How can a binder grip a set of helices on which oily leucines and valines lie beside polar glutamines and charged glutamates? Covering nonpolar surface is generally favorable, but a polar group that is cut off from water needs a new partner. This is the problem posed by a site on Xenopus laevis protein FAM136A, the target here for a nanobody of 118 residues. All the structures and binding effects described come from computation, not from measurement.

The target sequence is: MAEEHQNRLQNAVDSMVKSLERDNIRKMQGKMFRCSAQCCEDNGASMQQVHHCIERCHTPLAQAQSLVTTELERFQNRLSRCTMNCSDQAKDAFDSGSKEAQVKAQLEGCVIKCAEEHMNLIPSMTKKLKDALAQADK

The starting nanobody is: QWQLVESGGGLVQAGGSLRLSCTASGFYVGLTKMGWYRQTAGNEREWVAFIESSGSTYYADSVKGRFTISRDNAKNTVYLQMNSLKPEDTAVYYCAAKGWSRLFKDHWGQGTPVTVSS

The predicted pose of the binder on its target:
């Protein structure tokens, strides 16, 4: 059933996001706040200098969030291309005279296979993101 | 690349019915949380209904019992059946494809206007 495979895939992506937040993003956020507080301690700095100091403190976290978003969008687009191919095959089968129930079963089976294949990418995607976030944290 | 096209809006008398359609391209609706929202002039968009990838449906209190969301995965289309329409249902209705988490952006159609007259 496509529902079961979709739930497993969503749960795996959610677990990955929670792990990245807990293990990497939260640390970077703490560093960002400590960095920003230090910017405010220079009594000789102008208002613009303090603002620019704080902006520089926020850059690593902003880059980390962008890295995660970009990779998640790539993953979603890959899955969409896979399932679009399933839809095209189902339309071809329907246009060739296959029965509606058979076309529906074919579509579901194809979509399940897309979900399973993409499930297998999540461990390597998680490692890639954790490594990239660790580099951004330096 | 992800596109949503709504259709089926129009003018209808109070107590009447209307069925909206939202055809998706670039993605498969069967793995996507799909929804309908509506907006009146000068107000923020109001959520109306969701259908989860599982097929589970949810409705705003203001439309519960009157509106039904459904989908046809083979046609890659989501529907909103609107019954017992009231003048308060007058709005532009938008189809939405929701991201998997808040880190994914939502995708919206252009909207289809619905006017319910007295």
């Amino acid at each position: 059933m496509a529902e079961e495979h979709q739930n497993r895939l969503q749960n795996a992506v959610d677990s990955m996001v929670k792990s990245l937040e807990r293990d990497n993003i939260r640390k970077m956020q703490g560093k960002m706040f400590r960095c920003s507080a230090q910017c405010c301690e220079d009594n000789g700095a102008s208002m613009q200098q303090v603002h620019h100091c704080i902006e520089r403190c926020h850059t690593p976290l902003a880059q980390a969030q962008s890295l995660v978003t970009t990779e998640l969008e790539r993953f979603q687009n890959r899955l969409s291309r896979c399932t679009m191919n399933c839809s095209d095959q189902a339309k071809d089968a329907f246009d060739s005279g296959s029965k509606e129930a058979q076309v529906k079963a074919q579509l579901e089976g194809c979509v399940i296979k897309c979900a399973e294949e993409h499930m297998n990418l999540i461990p390597s995607m998680t490692k890639k993101l954790k490594d990239a976030l660790a580099q951004a944290d330096k | 690349q992800w596109q949503l096209v709504e259709s089926g809006g129009g003018l209808v008398q109070a107590g009447g019915s209307l069925r909206l359609s939202c055809t998706a391209s670039g993605f498969y609706v069967g793995l996507t949380k799909m929804g309908w929202y509506r907006q009146t002039a000068g107000n923020e968009r109001e959520w109306v209904a969701f259908i989860e990838s599982s097929g589970s449906t949810y409705y705003a209190d203001s439309v519960k019992g009157r509106f039904t969301i459904s989908r046809d995965n083979a046609k890659n289309t989501v529907y909103l059946q609107m019954n017992s329409l009231k003048p308060e249902d007058t709005a532009v209705y938008y189809c939405a494809a929701k991201g998997w988490s808040r880190l994914f952006k939502d995708h919206w159609g252009q909207g289809t206007p619905v006017t319910v007259s007295s």

Residues are numbered sequentially along each chain, not by an antibody scheme, and CDR1, CDR2 and CDR3 are the nanobody's binding loops. Each variant makes one replacement in the current lead, the best design up to that point. At first this is the starting nanobody, which has no reliably modelled position on the target.

Does the S54N variant enhance binding of the nanobody to the target?

Result: No, predicted binding stays just as poor. Asparagine puts an amide in place of the hydroxyl of the binder's Ser54, in CDR2. Neither version can be placed on the target with confidence, so there are no contacts to compare, and the starting design remains the current lead.

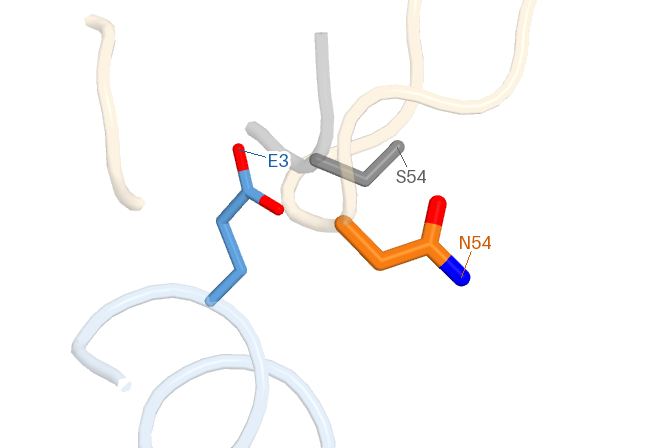
The S54N replacement is shown with the old side chain in gray, the new one in orange and target Glu3 in blue. Only one of the repeated predictions is pictured each time, with dashes for its possible hydrogen bonds; some don't hold up in repeat predictions, and the text doesn't count them.

Is Y28L a gain-of-affinity replacement?

Result: No, predicted affinity is unchanged. The binder's Tyr28, in CDR1, gives up its ring and hydroxyl for a smaller, branched hydrocarbon. The binding mode is uncertain before and after, so the tie says little about what this position prefers. Tyr28 stays.

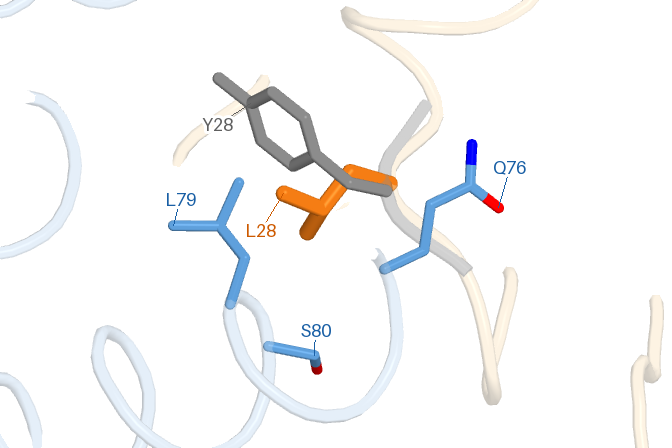
Y28L is shown with target Gln76, Leu79 and Ser80, the old binder laid onto the new pose.

Does S54K improve complementarity at the interface with the target?

Result: No, modelled binding is as weak as before. Lysine brings a long, positively charged side chain to binder position 54 but, like asparagine, yields no dependable model of the complex. Ser54 is retained.

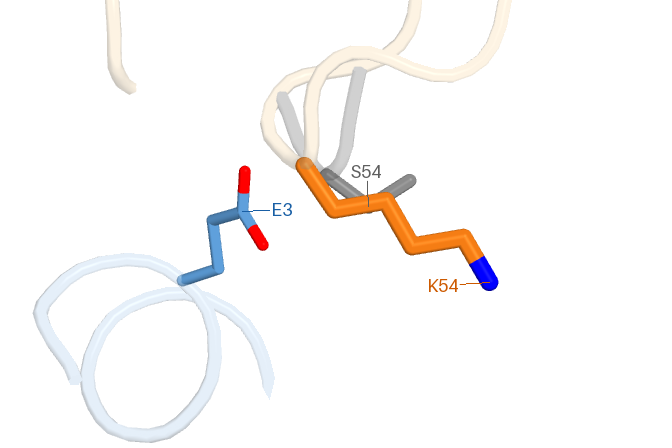
S54K is shown with target Glu3.

If S53Y were adopted, would it be worth keeping for binding purposes?

Result: Not especially; predicted binding barely changes. Tyrosine keeps a hydroxyl at this CDR2 position and adds a broad aromatic face. The nanobody's placement remains unresolved, and the current lead keeps Ser53.

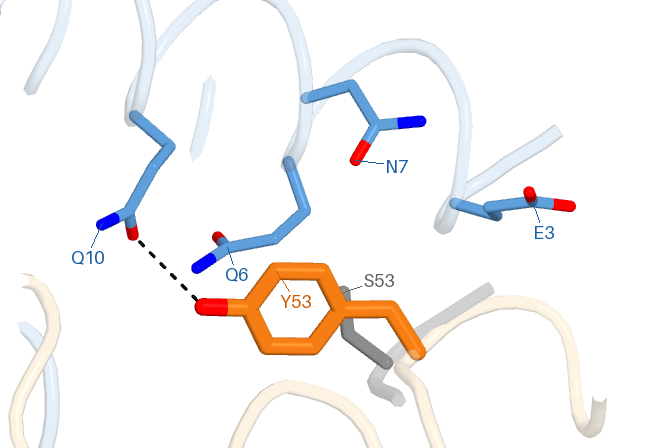
S53Y is shown with target Glu3, Gln6, Asn7 and Gln10.

How does W100P rate as a modification to the nanobody's binding?

Result: Neutral, most likely, with both designs predicted to bind poorly. Proline removes the large indole of the binder's Trp100 and restricts the backbone of CDR3. With no trustworthy complex for either design, neither effect can be traced to the interface, and the replacement is set aside.

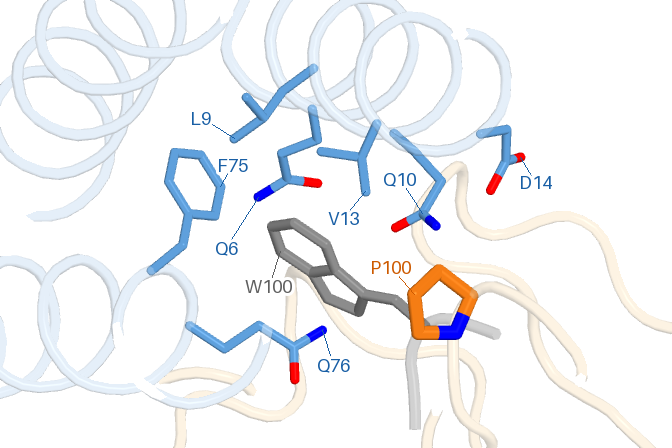
W100P is shown with target residues including Leu9, Gln10, Val13 and Phe75.

How does the S53Q variant stack up against the current lead on binding?

Result: Roughly level, and equally poor in the prediction. Glutamine reaches farther than the binder's Ser53 and can both donate and accept hydrogen bonds, yet no convincing binding mode emerges. The starting design is still the current lead.

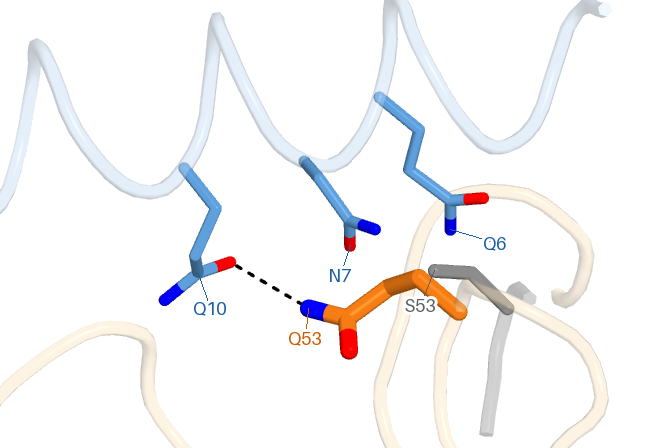
S53Q is shown with target Gln6, Asn7 and Gln10.

Does the F104W variant enhance binding to the target?

Result: No, computed binding is unaltered. The binder's Phe104, in CDR3, becomes a larger aromatic residue, but where the nanobody sits remains in doubt, so no contact can be judged. The replacement is not carried forward.

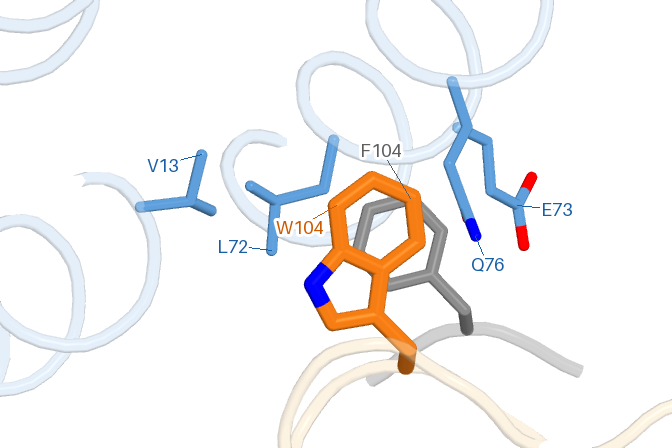
F104W is shown with target Val13, Leu72, Glu73 and Gln76.

Is L31F a gain-of-affinity replacement?

Result: Yes, predicted affinity improves. With leucine at this CDR1 position the nanobody has no dependable placement, and with phenylalanine it acquires one. The binder's Phe31 rests against target Ala2, Gln6, Thr83, Val111 and Ala115, and makes a backbone hydrogen bond to Gln6.

These target residues come from three widely separated stretches of the chain. A broad, flat ring plausibly fills the space where they meet better than leucine does, helping to fix the nanobody's orientation. The L31F variant becomes the current lead.

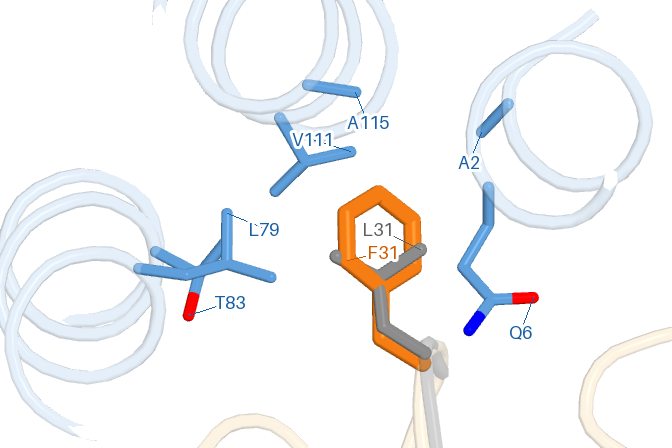
L31F is shown with target Ala2, Gln6, Leu79, Thr83, Val111 and Ala115.

Does W100L improve complementarity at the interface?

Result: Yes, predicted binding improves greatly. In the current lead, the binder's Trp100 lies against target Leu9, Gln10, Val13, Phe75 and Leu79, with a backbone hydrogen bond to Gln10. Leu100 keeps the contacts with Leu9, Phe75 and Leu79 and adds one with target Gln76, which also becomes its backbone hydrogen-bond partner.

Elsewhere, binder Tyr28 reaches target Ser87, and binder Lys33 meets target Gln6 and hydrogen-bonds to Asn7, while binder Phe104 loses touch with target Val13. These shifts suggest that the smaller leucine still covers the nonpolar patch while letting the loops settle more comfortably. W100L joins L31F in the current lead.

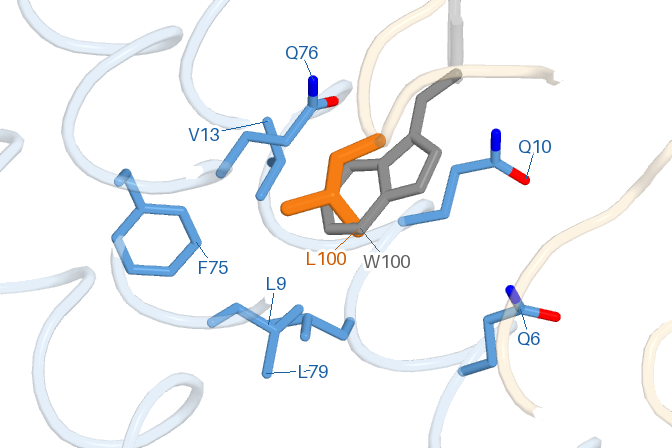
W100L is shown with target Gln6, Leu9, Gln10, Val13, Phe75, Gln76 and Leu79.

If L100K were adopted, would it be worth keeping?

Result: No, predicted binding declines sharply. The binder's Leu100 sits among target Leu9, Phe75, Gln76 and Leu79, whereas the lysine variant can no longer be positioned reliably. A likely reason is the cost of taking a charged group out of water and into largely hydrocarbon surroundings. Leu100 stays.

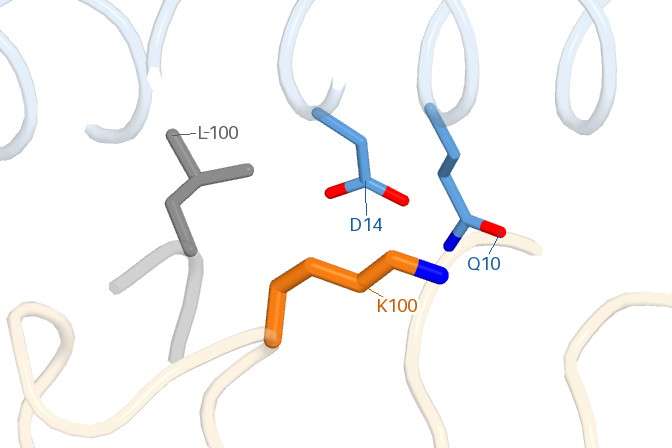
L100K is shown with target Gln10 and Asp14, the old binder laid onto the new pose.

How does F31H rate as a modification to binding?

Result: Harmful, most likely, and by a wide predicted margin. The binder's Phe31 touches target Ala2, Gln6, Leu79, Thr83, Val111 and Ala115, with its backbone hydrogen bond to Gln6. With histidine, the model loses its clear binding mode. Histidine is also aromatic, but smaller and much more polar. Taken with the weaker showing of leucine here, this suggests that both ring shape and nonpolar character matter. Phe31 is kept.

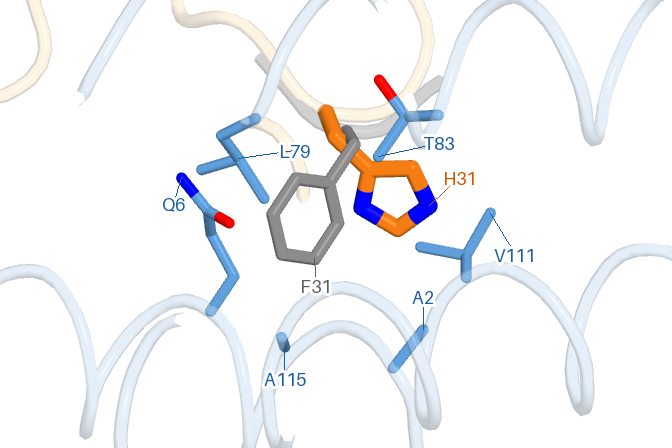
F31H is shown with target Ala2, Gln6, Leu79, Thr83, Val111 and Ala115.

How does the Y28A variant stack up against the current lead?

Result: Far behind it in predicted binding. The binder's Tyr28 covers target Thr83, Ser87, Leu107 and Val111, sharing Thr83 and Val111 with binder Phe31. Cutting it back to a methyl group leaves no credible arrangement of the complex. The two CDR1 rings probably form a continuous packing surface that alanine is too short to maintain. The earlier tie for Y28L arose in a design that was already poor, so it does not show whether leucine could serve here. Tyr28 remains.

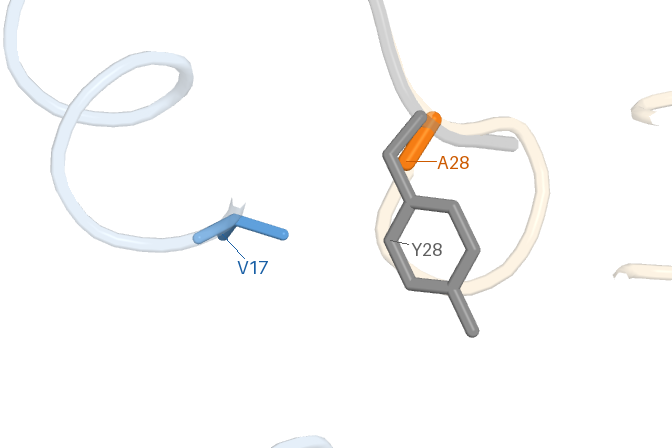
Y28A is shown with target Val17, the old binder laid onto the new pose.

Does the F104L variant enhance binding to the target?

Result: Yes, it enhances predicted binding. The binder's Leu104 lies against the same target residues as Phe104 does: Leu72, Glu73 and Gln76. Elsewhere, binder Ser53 gains contact with target Gln6 as binder Lys33 loses it, and binder Phe31 gives up both its contact with target Ala2 and its backbone hydrogen bond to Gln6.

These contacts do not by themselves explain the gain, though a compact, branched side chain may fit this helix surface more easily than a ring. F104L is carried forward with L31F and W100L.

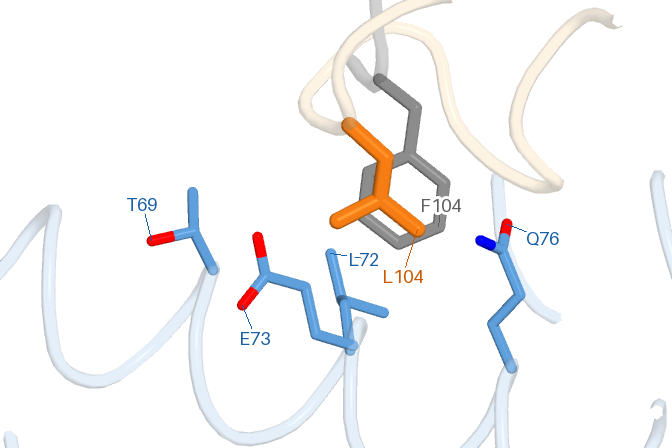
F104L is shown with target Thr69, Leu72, Glu73 and Gln76.

Is L100H a gain-of-affinity replacement?

Result: No, it reduces predicted affinity. In the current lead, as modelled with F104L, the binder's Leu100 contacts target Gln10, Val13 and Phe75. His100 lies instead against target Leu9, Gln76 and Leu79, keeps the backbone hydrogen bond to Gln76 and adds a hydrogen bond to Gln6.

Binder Lys33 also picks up a contact with target Gln6 and a hydrogen bond to Asn7. However, binder Ser53 parts from target Gln6, binder Leu104 parts from target Glu73, and binder Glu52 comes close to target Glu3, another negative charge. The added hydrogen bonds apparently do not repay that repulsion, the altered packing and the cost of a polar ring on a nonpolar patch. Leu100 is retained.

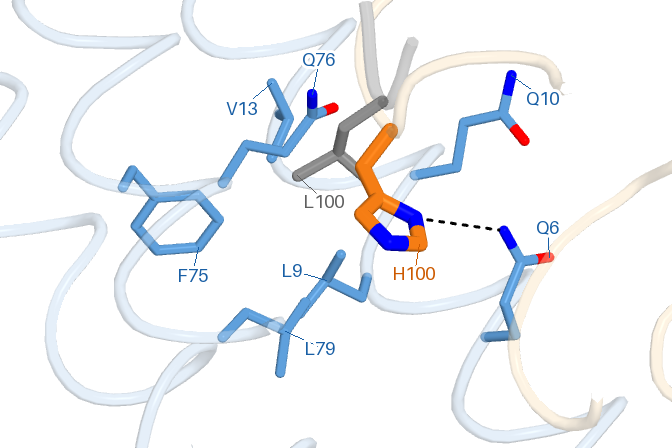
L100H is shown with target Gln6, Leu9, Gln10, Val13, Phe75, Gln76 and Leu79.

Does F27L improve complementarity at the interface?

Result: No, predicted binding is essentially unchanged. Whether phenylalanine or leucine, this CDR1 residue only grazes target Ser80 and Met84, which may be why the exchange matters so little. Binder Phe31 regains its contact with target Ala2 and its backbone hydrogen bond to Gln6, binder Lys33 takes over from Ser53 against target Gln6, and binder Leu100 loses target Val13. These shifts bring no clear net benefit, and Phe27 stays.

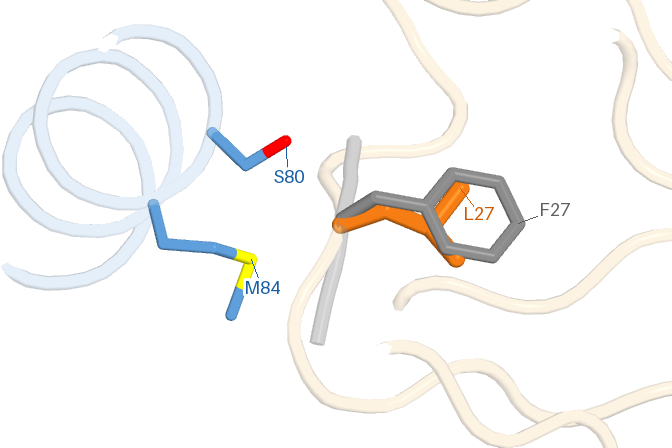
F27L is shown with target Ser80 and Met84.

The best design overall carries L31F, W100L and F104L. It is predicted to bind far better than the starting nanobody, and its interface is modelled with moderate confidence.

Its sequence is: QWQLVESGGGLVQAGGSLRLSCTASGFYVGFTKMGWYRQTAGNEREWVAFIESSGSTYYADSVKGRFTISRDNAKNTVYLQMNSLKPEDTAVYYCAAKGLSRLLKDHWGQGTPVTVSS

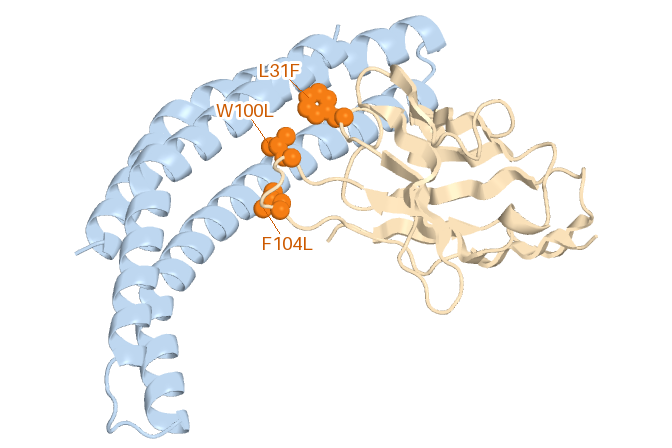
The whole final complex is shown with the target in pale blue, the binder in pale orange and the side chains changed by L31F, W100L and F104L as orange spheres.

What does this target want from a binder?

In CDR1, the predictions favor aromatic side chains at positions 28 and 31. The binder's Phe31 spans target Gln6, Leu9, Leu79, Thr83, Val111 and Ala115, and does better than leucine and far better than histidine. Beside it, binder Tyr28 covers target Thr83, Leu107 and Val111.

In CDR3, they favor medium-sized nonpolar side chains, with leucine ahead of tryptophan at position 100 and of phenylalanine at position 104. Binder Leu100 meets target Gln10, Val13 and Phe75 and makes a backbone hydrogen bond to Gln76, while binder Leu104 lies along target Leu72, Glu73 and Gln76.

Other modelled contacts are not tested by any replacement: binder Leu103 with target Val17 and Leu72, binder Lys33 with target Gln10, and the binder's framework Trp2 with target Gln76 and, through a hydrogen bond, Ser80. Binder Ser53 and Ser54 touch target Gln6 and Glu3 respectively, but they are varied only in the poorly placed starting design, so their preferences remain open. Binder position 27 accepts phenylalanine or leucine about equally.

The predictions argue against a charged or polar side chain at position 100, even one that adds a hydrogen bond, against a polar ring at position 31, and against trimming Tyr28 to alanine.